The target is a PIN domain protein from Spirochaetota.

Target sequence: MSFEIESKLLIQEQIKKGYFNLVWSFILDFENEENPYEDIKESVKNWKKISKEFVQPEDVIRIKANELRKKYGFGAKDSLHISCALYSQCDYLLTTDKKMIKKGLSLNHIKILNPIQFVAQMEEENDQ

Starting nanobody (VHH), numbered sequentially along the chain: EVQLVESGGGLVQAGGSLRLSCVASGITFGGDFMAWYRQPPGNERDWVATILGGFTYYADSVKGRFTVSRDNAKNTLYLQMNSLEPEDTATYYCWDFDYDIWGQGTLVTVSS

Co-folded model of the target and the binder:
């Protein structure tokens, strides 16, 4: 089992125990629908089931996403993910997209990390 | 070149139904992500409904009364509006995500 899979399982358990609030969104639904592998689709649906909030495609989401595209050069779908996370005041956006993580270093109000990086940071904060 | 044209608006009594259409021209639909918005007189534009792949999403104010659907063969997005209320009076706009374009709108007036 890879470190990424183990990190995702740990994060999922922490959400179930109430230590983190997971926010789900319409753009996550769309990306999961595009996945051709049914067992992965079902695994992703388990994440949605444990979420505390669902972000709908309200106009404020569209407006902010367009700003992110123009100002920071994010791709169209990435800008929607970030816009949804900002709308819900998320502390973190978790992704395996290395380009998104790198571009996200310029943002001040959200940290864009992969699950392994997130678990490592979570352990540092717990040791404080 | 790429245009969205809304139609189907008009005057309807409260409790009535109306079906709006949005036809894309100059391309096949840009993607799986399209939406309906509305602008009530003197107010800001509000989100109404979204179709995204196989998913549909609705504003709380229209949920259960409105249905968004798509006919890819006709290159057309629909909004079925049932149980219309005077508060639904607005100019309704179609929007396509990939091209970030809007139609010119179609006026819906719901009389009491």
């Amino acid at each position: 089992m890879s470190f990424e899979i183990e990190s995702k399982l740990l994060i999922q358990e922490q959400i179930k125990k109430g230590y983190f609030n997971l926010v789900w969104s319409f753009i996550l639904d769309f990306e999961n629908e595009e996945n051709p592998y049914e067992d992965i689709k079902e695994s992703v649906k388990n994440w949605k089931k444990i979420s505390k909030e669902f972000v709908q495609p309200e106009d404020v989401i569209r407006i902010k996403a367009n700003e992110l595209r123009k100002k920071y050069g994010f791709g169209a779908k990435d800008s929607l993910h970030i816009s949804c996370a900002l709308y819900s005041q998320c502390d973190y956006l978790l992704t395996t997209d290395k380009k998104m993580i790198k571009k996200g270093l310029s943002l001040n109000h959200i940290k864009i990390l992969n699950p392994i990086q997130f678990v490592a940071q979570m352990e540092e904060e717990n040791d404080q | 070149e790429v245009q969205l044209v809304e139609s189907g608006g008009g005057l309807v009594q409260a409790g009535g139904s109306l079906r709006l259409s949005c036809v894309a021209s100059g391309i096949t639909f840009g993607g799986d992500f399209m939406a309906w918005y509305r602008q009530p007189p003197g107010n800001e534009r509000d989100w109404v409904a979204t179709i995204l792949g196989g998913f549909t999403y609705y504003a709380d104010s229209v949920k259960g009364r409105f249905t968004v659907s798509r006919d890819n063969a006709k290159n057309t997005l629909y909004l079925q509006m049932n149980s219309l209320e005077p508060e639904d009076t607005a100019t309704y706009y179609c929007w396509d995500f990939d091209y970030d374009i809007w139609g010119q709108g179609t006026l819906v007036t719901v009389s009491s």

All effects on binding are estimated from computed models of the complex, so neither structures nor outcomes are measured.

## Design 1: D100->E

D100->E, in the binder's CDR3, leaves predicted affinity about the same. D100 only grazes target N66, whereas the longer glutamate reaches target R69 and forms a salt bridge. An exposed charge pair may gain little over interacting with water, which could explain the lack of benefit. The starting nanobody remains the parent sequence, on which the next change is made.

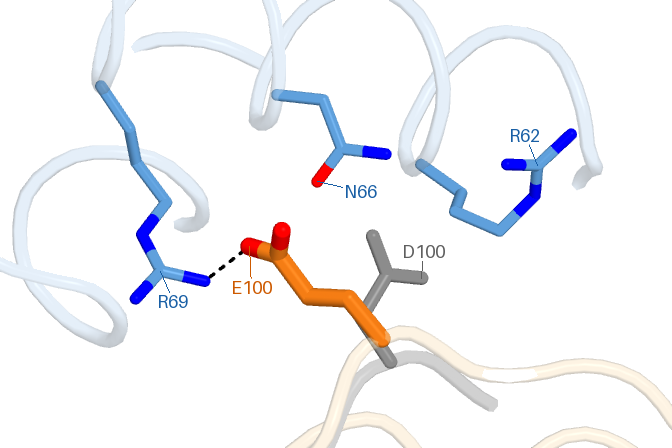
D100->E near target R62, N66 and R69, with the old side chain gray, the new one orange and target residues blue. Dashes in these pictures mark polar contacts in a single prediction; the text goes by what most predictions agree on, which may be fewer bonds.

## Design 2: T50->N

The CDR2 change T50->N is predicted to destabilize the complex severely. In the parent sequence, T50 rests against target P57. Asparagine is more polar and lacks threonine's methyl group, so it may suit the proline ring poorly. The variant has no reliably modelled binding position in which to check this, and T50 stays.

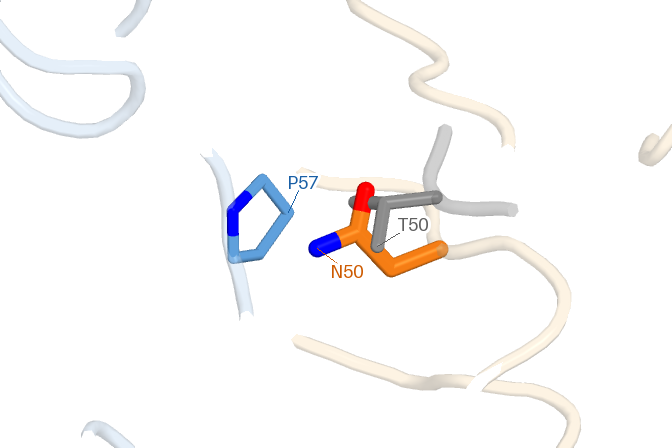
T50->N beside target P57.

## Design 3: Y57->W

With Y57->W in CDR2, predicted affinity falls sharply. Y57 does two jobs: its ring lies against target F26, F54 and P57, and it hydrogen-bonds to target D29. Tryptophan is also aromatic, but it is bulkier and has no hydroxyl, so it probably cannot reproduce that fit. Its own contacts are uncertain, and the change is dropped.

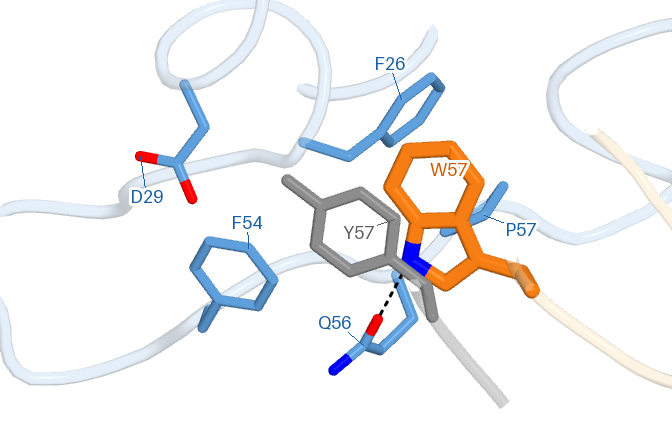
Y57->W among target F26, D29, F54, Q56 and P57.

## Design 4: T50->N/Y57->F

T50->N/Y57->F underperforms the parent sequence in silico by a wide margin. Both original residues touch target P57, and phenylalanine lacks the hydroxyl that Y57 offers to target D29. No dependable arrangement of the complex emerges. Because T50->N is already very damaging alone, this discarded pair cannot tell us what the hydroxyl is worth.

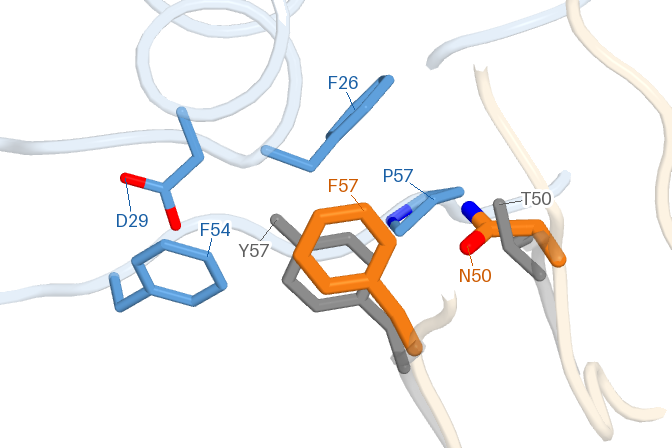
T50->N/Y57->F with target F26, D29, F54 and P57.

## Design 5: Y57->V/F97->L

A binder carrying Y57->V/F97->L is predicted to bind far more weakly. Two aromatic rings give way to smaller aliphatic groups: Y57 beside target F26, F54 and P57, and CDR3 residue F97 beside target A76 and L80. Either site could be left underfilled, but the model is too uncertain to show which. Neither change is kept.

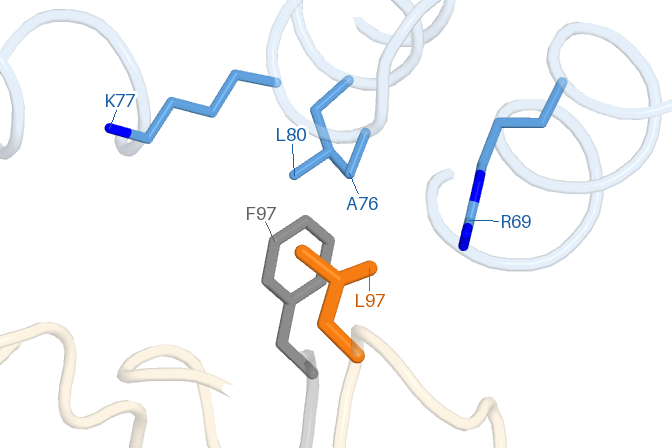
F97->L with target R69, A76, K77 and L80.

## Design 6: L52->F/Y57->R

Predicted affinity falls with the CDR2 pair L52->F/Y57->R. L52 normally sits against target F26 and F30, where phenylalanine would need more room. Arginine at binder position 57 could in principle pair with target D29, but it gives up the tyrosine ring. The binder cannot be placed with confidence, so the cause remains open and the parent sequence stands.

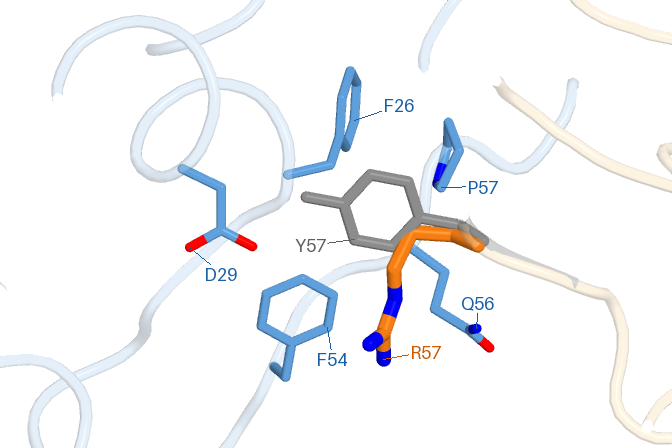
Y57->R laid onto the parent's pose, with target F26, D29, F54, Q56 and P57.

## Design 7: F97->Y

The CDR3 change F97->Y is predicted to stabilize the complex. Tyrosine keeps the contacts with target A76 and L80 and extends them to A65 and R69. It also hydrogen-bonds to the backbone of target A76, while a backbone hydrogen bond links it to R69. Elsewhere, binder Y37 gains a hydrogen bond to target D59, and binder L52 reaches target I27.

The added hydroxyl appears to find a polar partner without sacrificing the ring's packing. This design becomes the parent sequence.

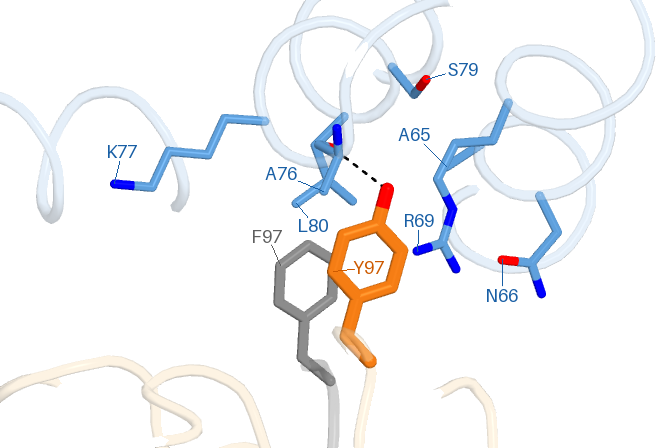
F97->Y among target A65, N66, R69, A76, K77, S79 and L80.

## Design 8: L52->I/Y57->H

L52->I/Y57->H is predicted to bind much more weakly than the new parent sequence. I52 still meets target F26 and F30, though no longer I27. H57 lies against target Q56 and P57, having lost F26, F54 and the hydrogen bond to D29. Binder W47 also loses contact with target E58, and binder Y58 loses its backbone hydrogen bond to target Q56.

Histidine seems too short to span the tyrosine's site, although this pair does not separate the two changes. It is set aside.

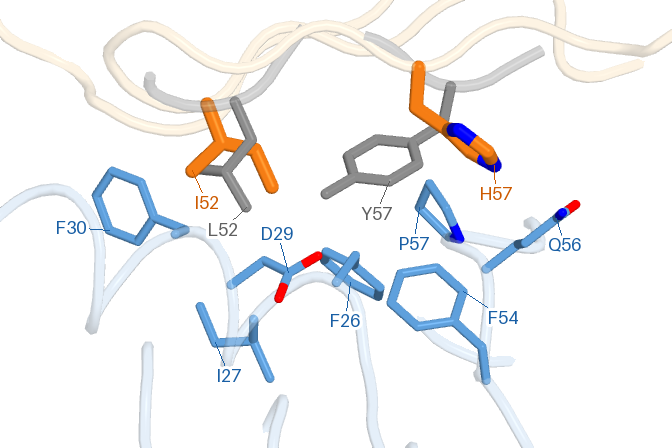
L52->I/Y57->H with target F26, I27, D29, F30, F54, Q56 and P57.

## Design 9: Y97->K

After Y97->K, predicted affinity falls steeply. Y97 fits among target A65, R69, A76 and L80. Lysine removes both ring and hydroxyl and would bring a positive charge near target R69. Lost packing and repulsion are plausible causes, though there is no trustworthy model of the new contacts. Y97 is retained.

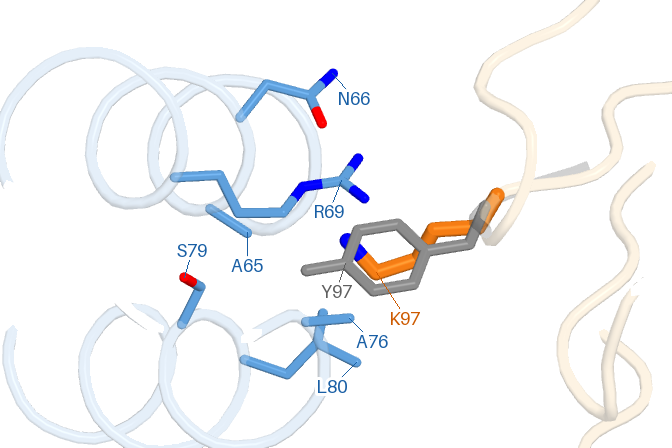
Y97->K laid onto the parent's pose, with target A65, N66, R69, A76, S79 and L80.

## Design 10: L52->I/G54->S

The CDR2 pair L52->I/G54->S outperforms the parent sequence in silico. I52 keeps target F26 and F30 but gives up I27. Binder G54 has no consistent contact in the parent sequence, and serine only brushes target E33. These contacts do not explain the gain, and neither change can be credited alone.

Both are carried forward with Y97. Since I52 is tolerated here, histidine becomes the likelier cause of the loss in design 8.

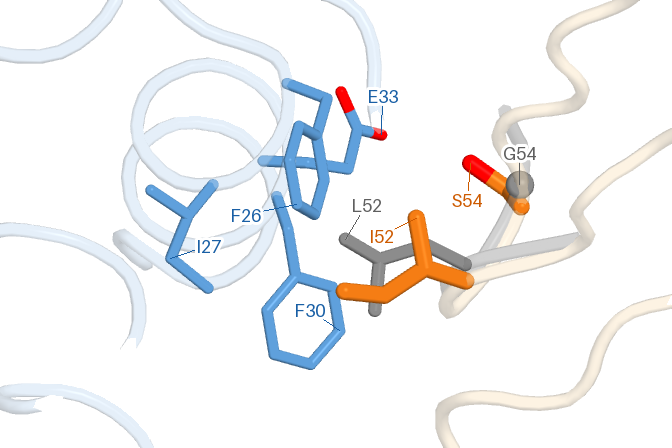
L52->I/G54->S with target F26, I27, F30 and E33.

## Design 11: G53->N/Y97->R

Combining G53->N/Y97->R is predicted to destabilize the complex greatly. G53, in CDR2, makes only marginal contact with target F30, whereas Y97 supplies packing and hydrogen bonds around target R69 and A76. Like lysine, arginine may be unwelcome beside target R69, and replacing glycine could also strain the loop. The modelled complex is too uncertain to distinguish these ideas, and both changes are dropped.

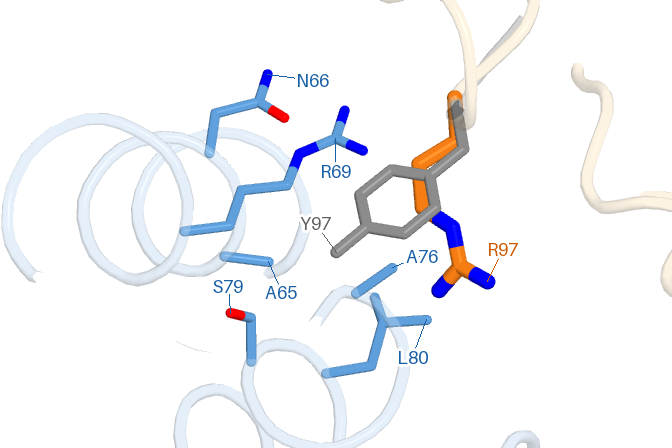
Y97->R laid onto the parent's pose, with target A65, N66, R69, A76, S79 and L80.

## Design 12: F33->L/F55->L

With F33->L/F55->L, in CDR1 and CDR2 respectively, the nanobody is predicted to bind more tightly. L33 stays against target F26 but no longer reaches L80. L55 covers target D29, F30 and E33, just as phenylalanine does. In the binder's framework, W47 gains a hydrogen bond to the backbone of target P57.

Smaller hydrophobic side chains may let the binder settle more comfortably, though their separate contributions are unknown. Both leucines join the parent sequence.

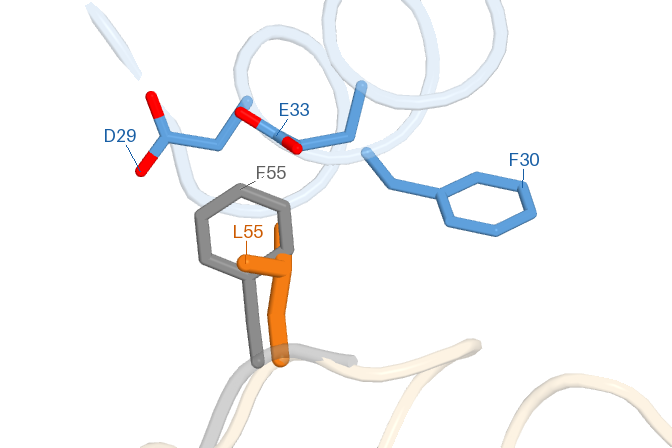
F55->L beside target D29, F30 and E33.

## Design 13: D32->E/Y97->F

D32->E/Y97->F underperforms in silico. In CDR1, E32 preserves the contact with target F30 but brings its negative charge close to target E34. F97 retains target R69, A76 and L80, along with the backbone hydrogen bond to R69, but loses A65 and the hydrogen bond to A76.

The result agrees with design 7 on the value of the hydroxyl, although charge repulsion may contribute too. The parent sequence is unchanged.

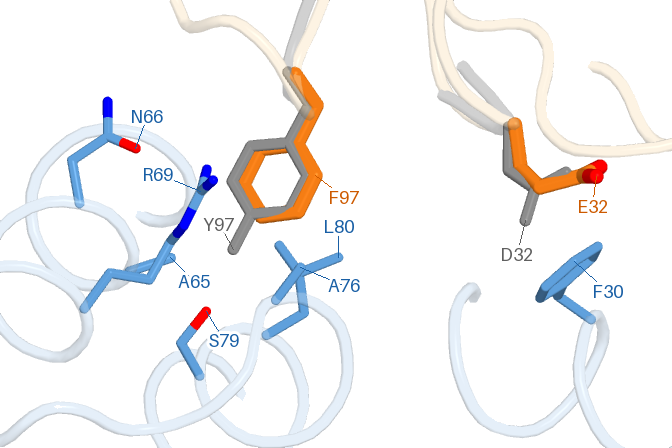
D32->E/Y97->F with target F30, A65, N66, R69, A76, S79 and L80.

## Design 14: G53->L/Y58->H

Predicted affinity falls a long way with G53->L/Y58->H, both in CDR2. Where glycine skims target F30, leucine presses against F30, E33 and E34. Binder Y37 and D100 also gain packing against target R62 and K70, respectively. However, binder I52 loses target F26, and H58 keeps only a faint contact with target Q56 in place of a backbone hydrogen bond.

The changes may shift CDR2 out of position, so that the new contacts come at the cost of more useful ones. Neither is adopted.

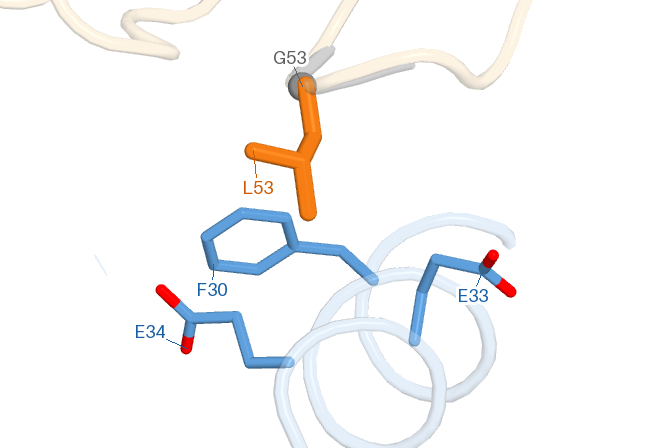
G53->L beside target F30, E33 and E34.

## Design 15: Y57->K

The Y57->K variant is predicted to bind far more weakly. Lysine offers a charge complementary to target D29, but its flexible chain is probably a poor substitute for a ring against target F26, F54 and P57. No convincing bound arrangement is found, and Y57 stays.

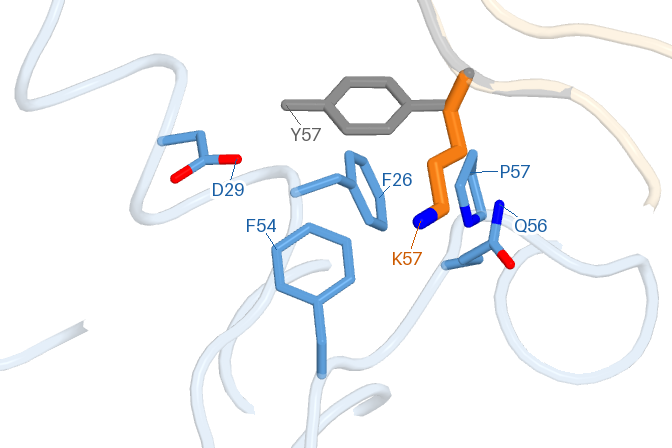
Y57->K laid onto the parent's pose, with target F26, D29, F54, Q56 and P57.

## Design 16: I52->M/D100->Y

I52->M/D100->Y is predicted to destabilize the complex. Methionine touches target F26 and F30, as isoleucine does. In this parent sequence, D100 hydrogen-bonds to target N66 and forms a salt bridge with target K70. Y100 trades these for packing against target A65, N66, R69 and A76 and a hydrogen bond to the A76 backbone.

Binder Y37 swaps its hydrogen bond to target D59 for one to the P57 backbone and gains contact with R62. Binder W47 loses its own bond to that backbone, and binder L33 loses target F26. Y100 may compete for the site Y97 already uses and so shift the interface, but methionine's part cannot be excluded. The pair is not kept.

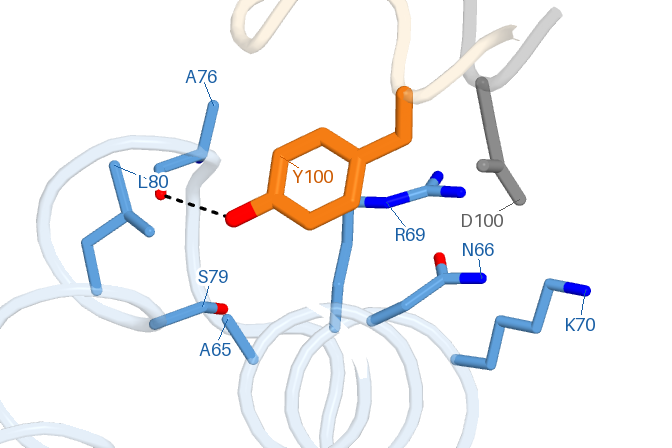
D100->Y among target A65, N66, R69, K70, A76, S79 and L80.

## The resulting nanobody

Design 12 is the best overall. It carries F33->L/L52->I/G54->S/F55->L/F97->Y and is predicted to bind much more tightly than the starting nanobody, with a confidently modelled interface.

Final sequence: EVQLVESGGGLVQAGGSLRLSCVASGITFGGDLMAWYRQPPGNERDWVATIIGSLTYYADSVKGRFTVSRDNAKNTLYLQMNSLEPEDTATYYCWDYDYDIWGQGTLVTVSS

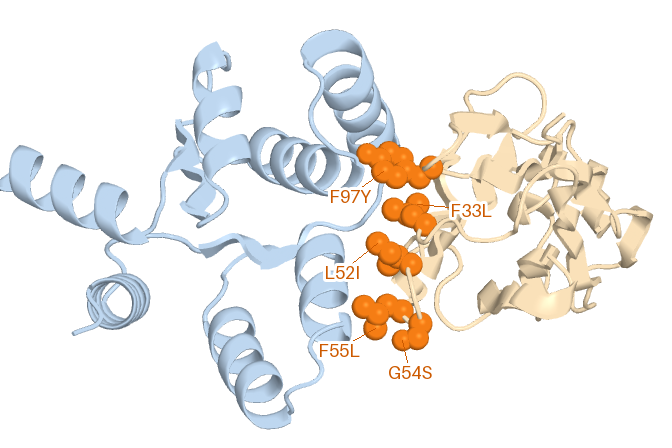
The final complex, with the target pale blue, the binder pale orange and side chains that differ from the start as orange spheres.

## What the predictions favor

The predictions favor tyrosine at binder positions 57 and 97, where the target offers a hydrophobic surface beside a hydrogen-bond partner. Y57 spans target F26, F54 and P57 and bonds to D29. Y97 lies among target A65, R69, A76 and L80 and bonds to the A76 backbone.

Around target F26 and F30, the favored combination is medium-sized aliphatic side chains at binder positions 33, 52 and 55, with small residues at 53 and 54, although this evidence comes from paired changes. Threonine is preferred to asparagine at binder position 50, against target P57. An acidic residue appears to suit binder position 100, near target R69 and K70. Binder Y37, W47, W95 and W102, never varied here, support the interface along target Q56 to D59 and at R62.

The changes to avoid are those that replace either key tyrosine, including with a positive residue that looks complementary to target D29. Paired changes also suggest caution with bulk at binder positions 53 and 100, a longer acidic side chain near target E34, and anything that disturbs the backbone hydrogen bond between binder Y58 and target Q56.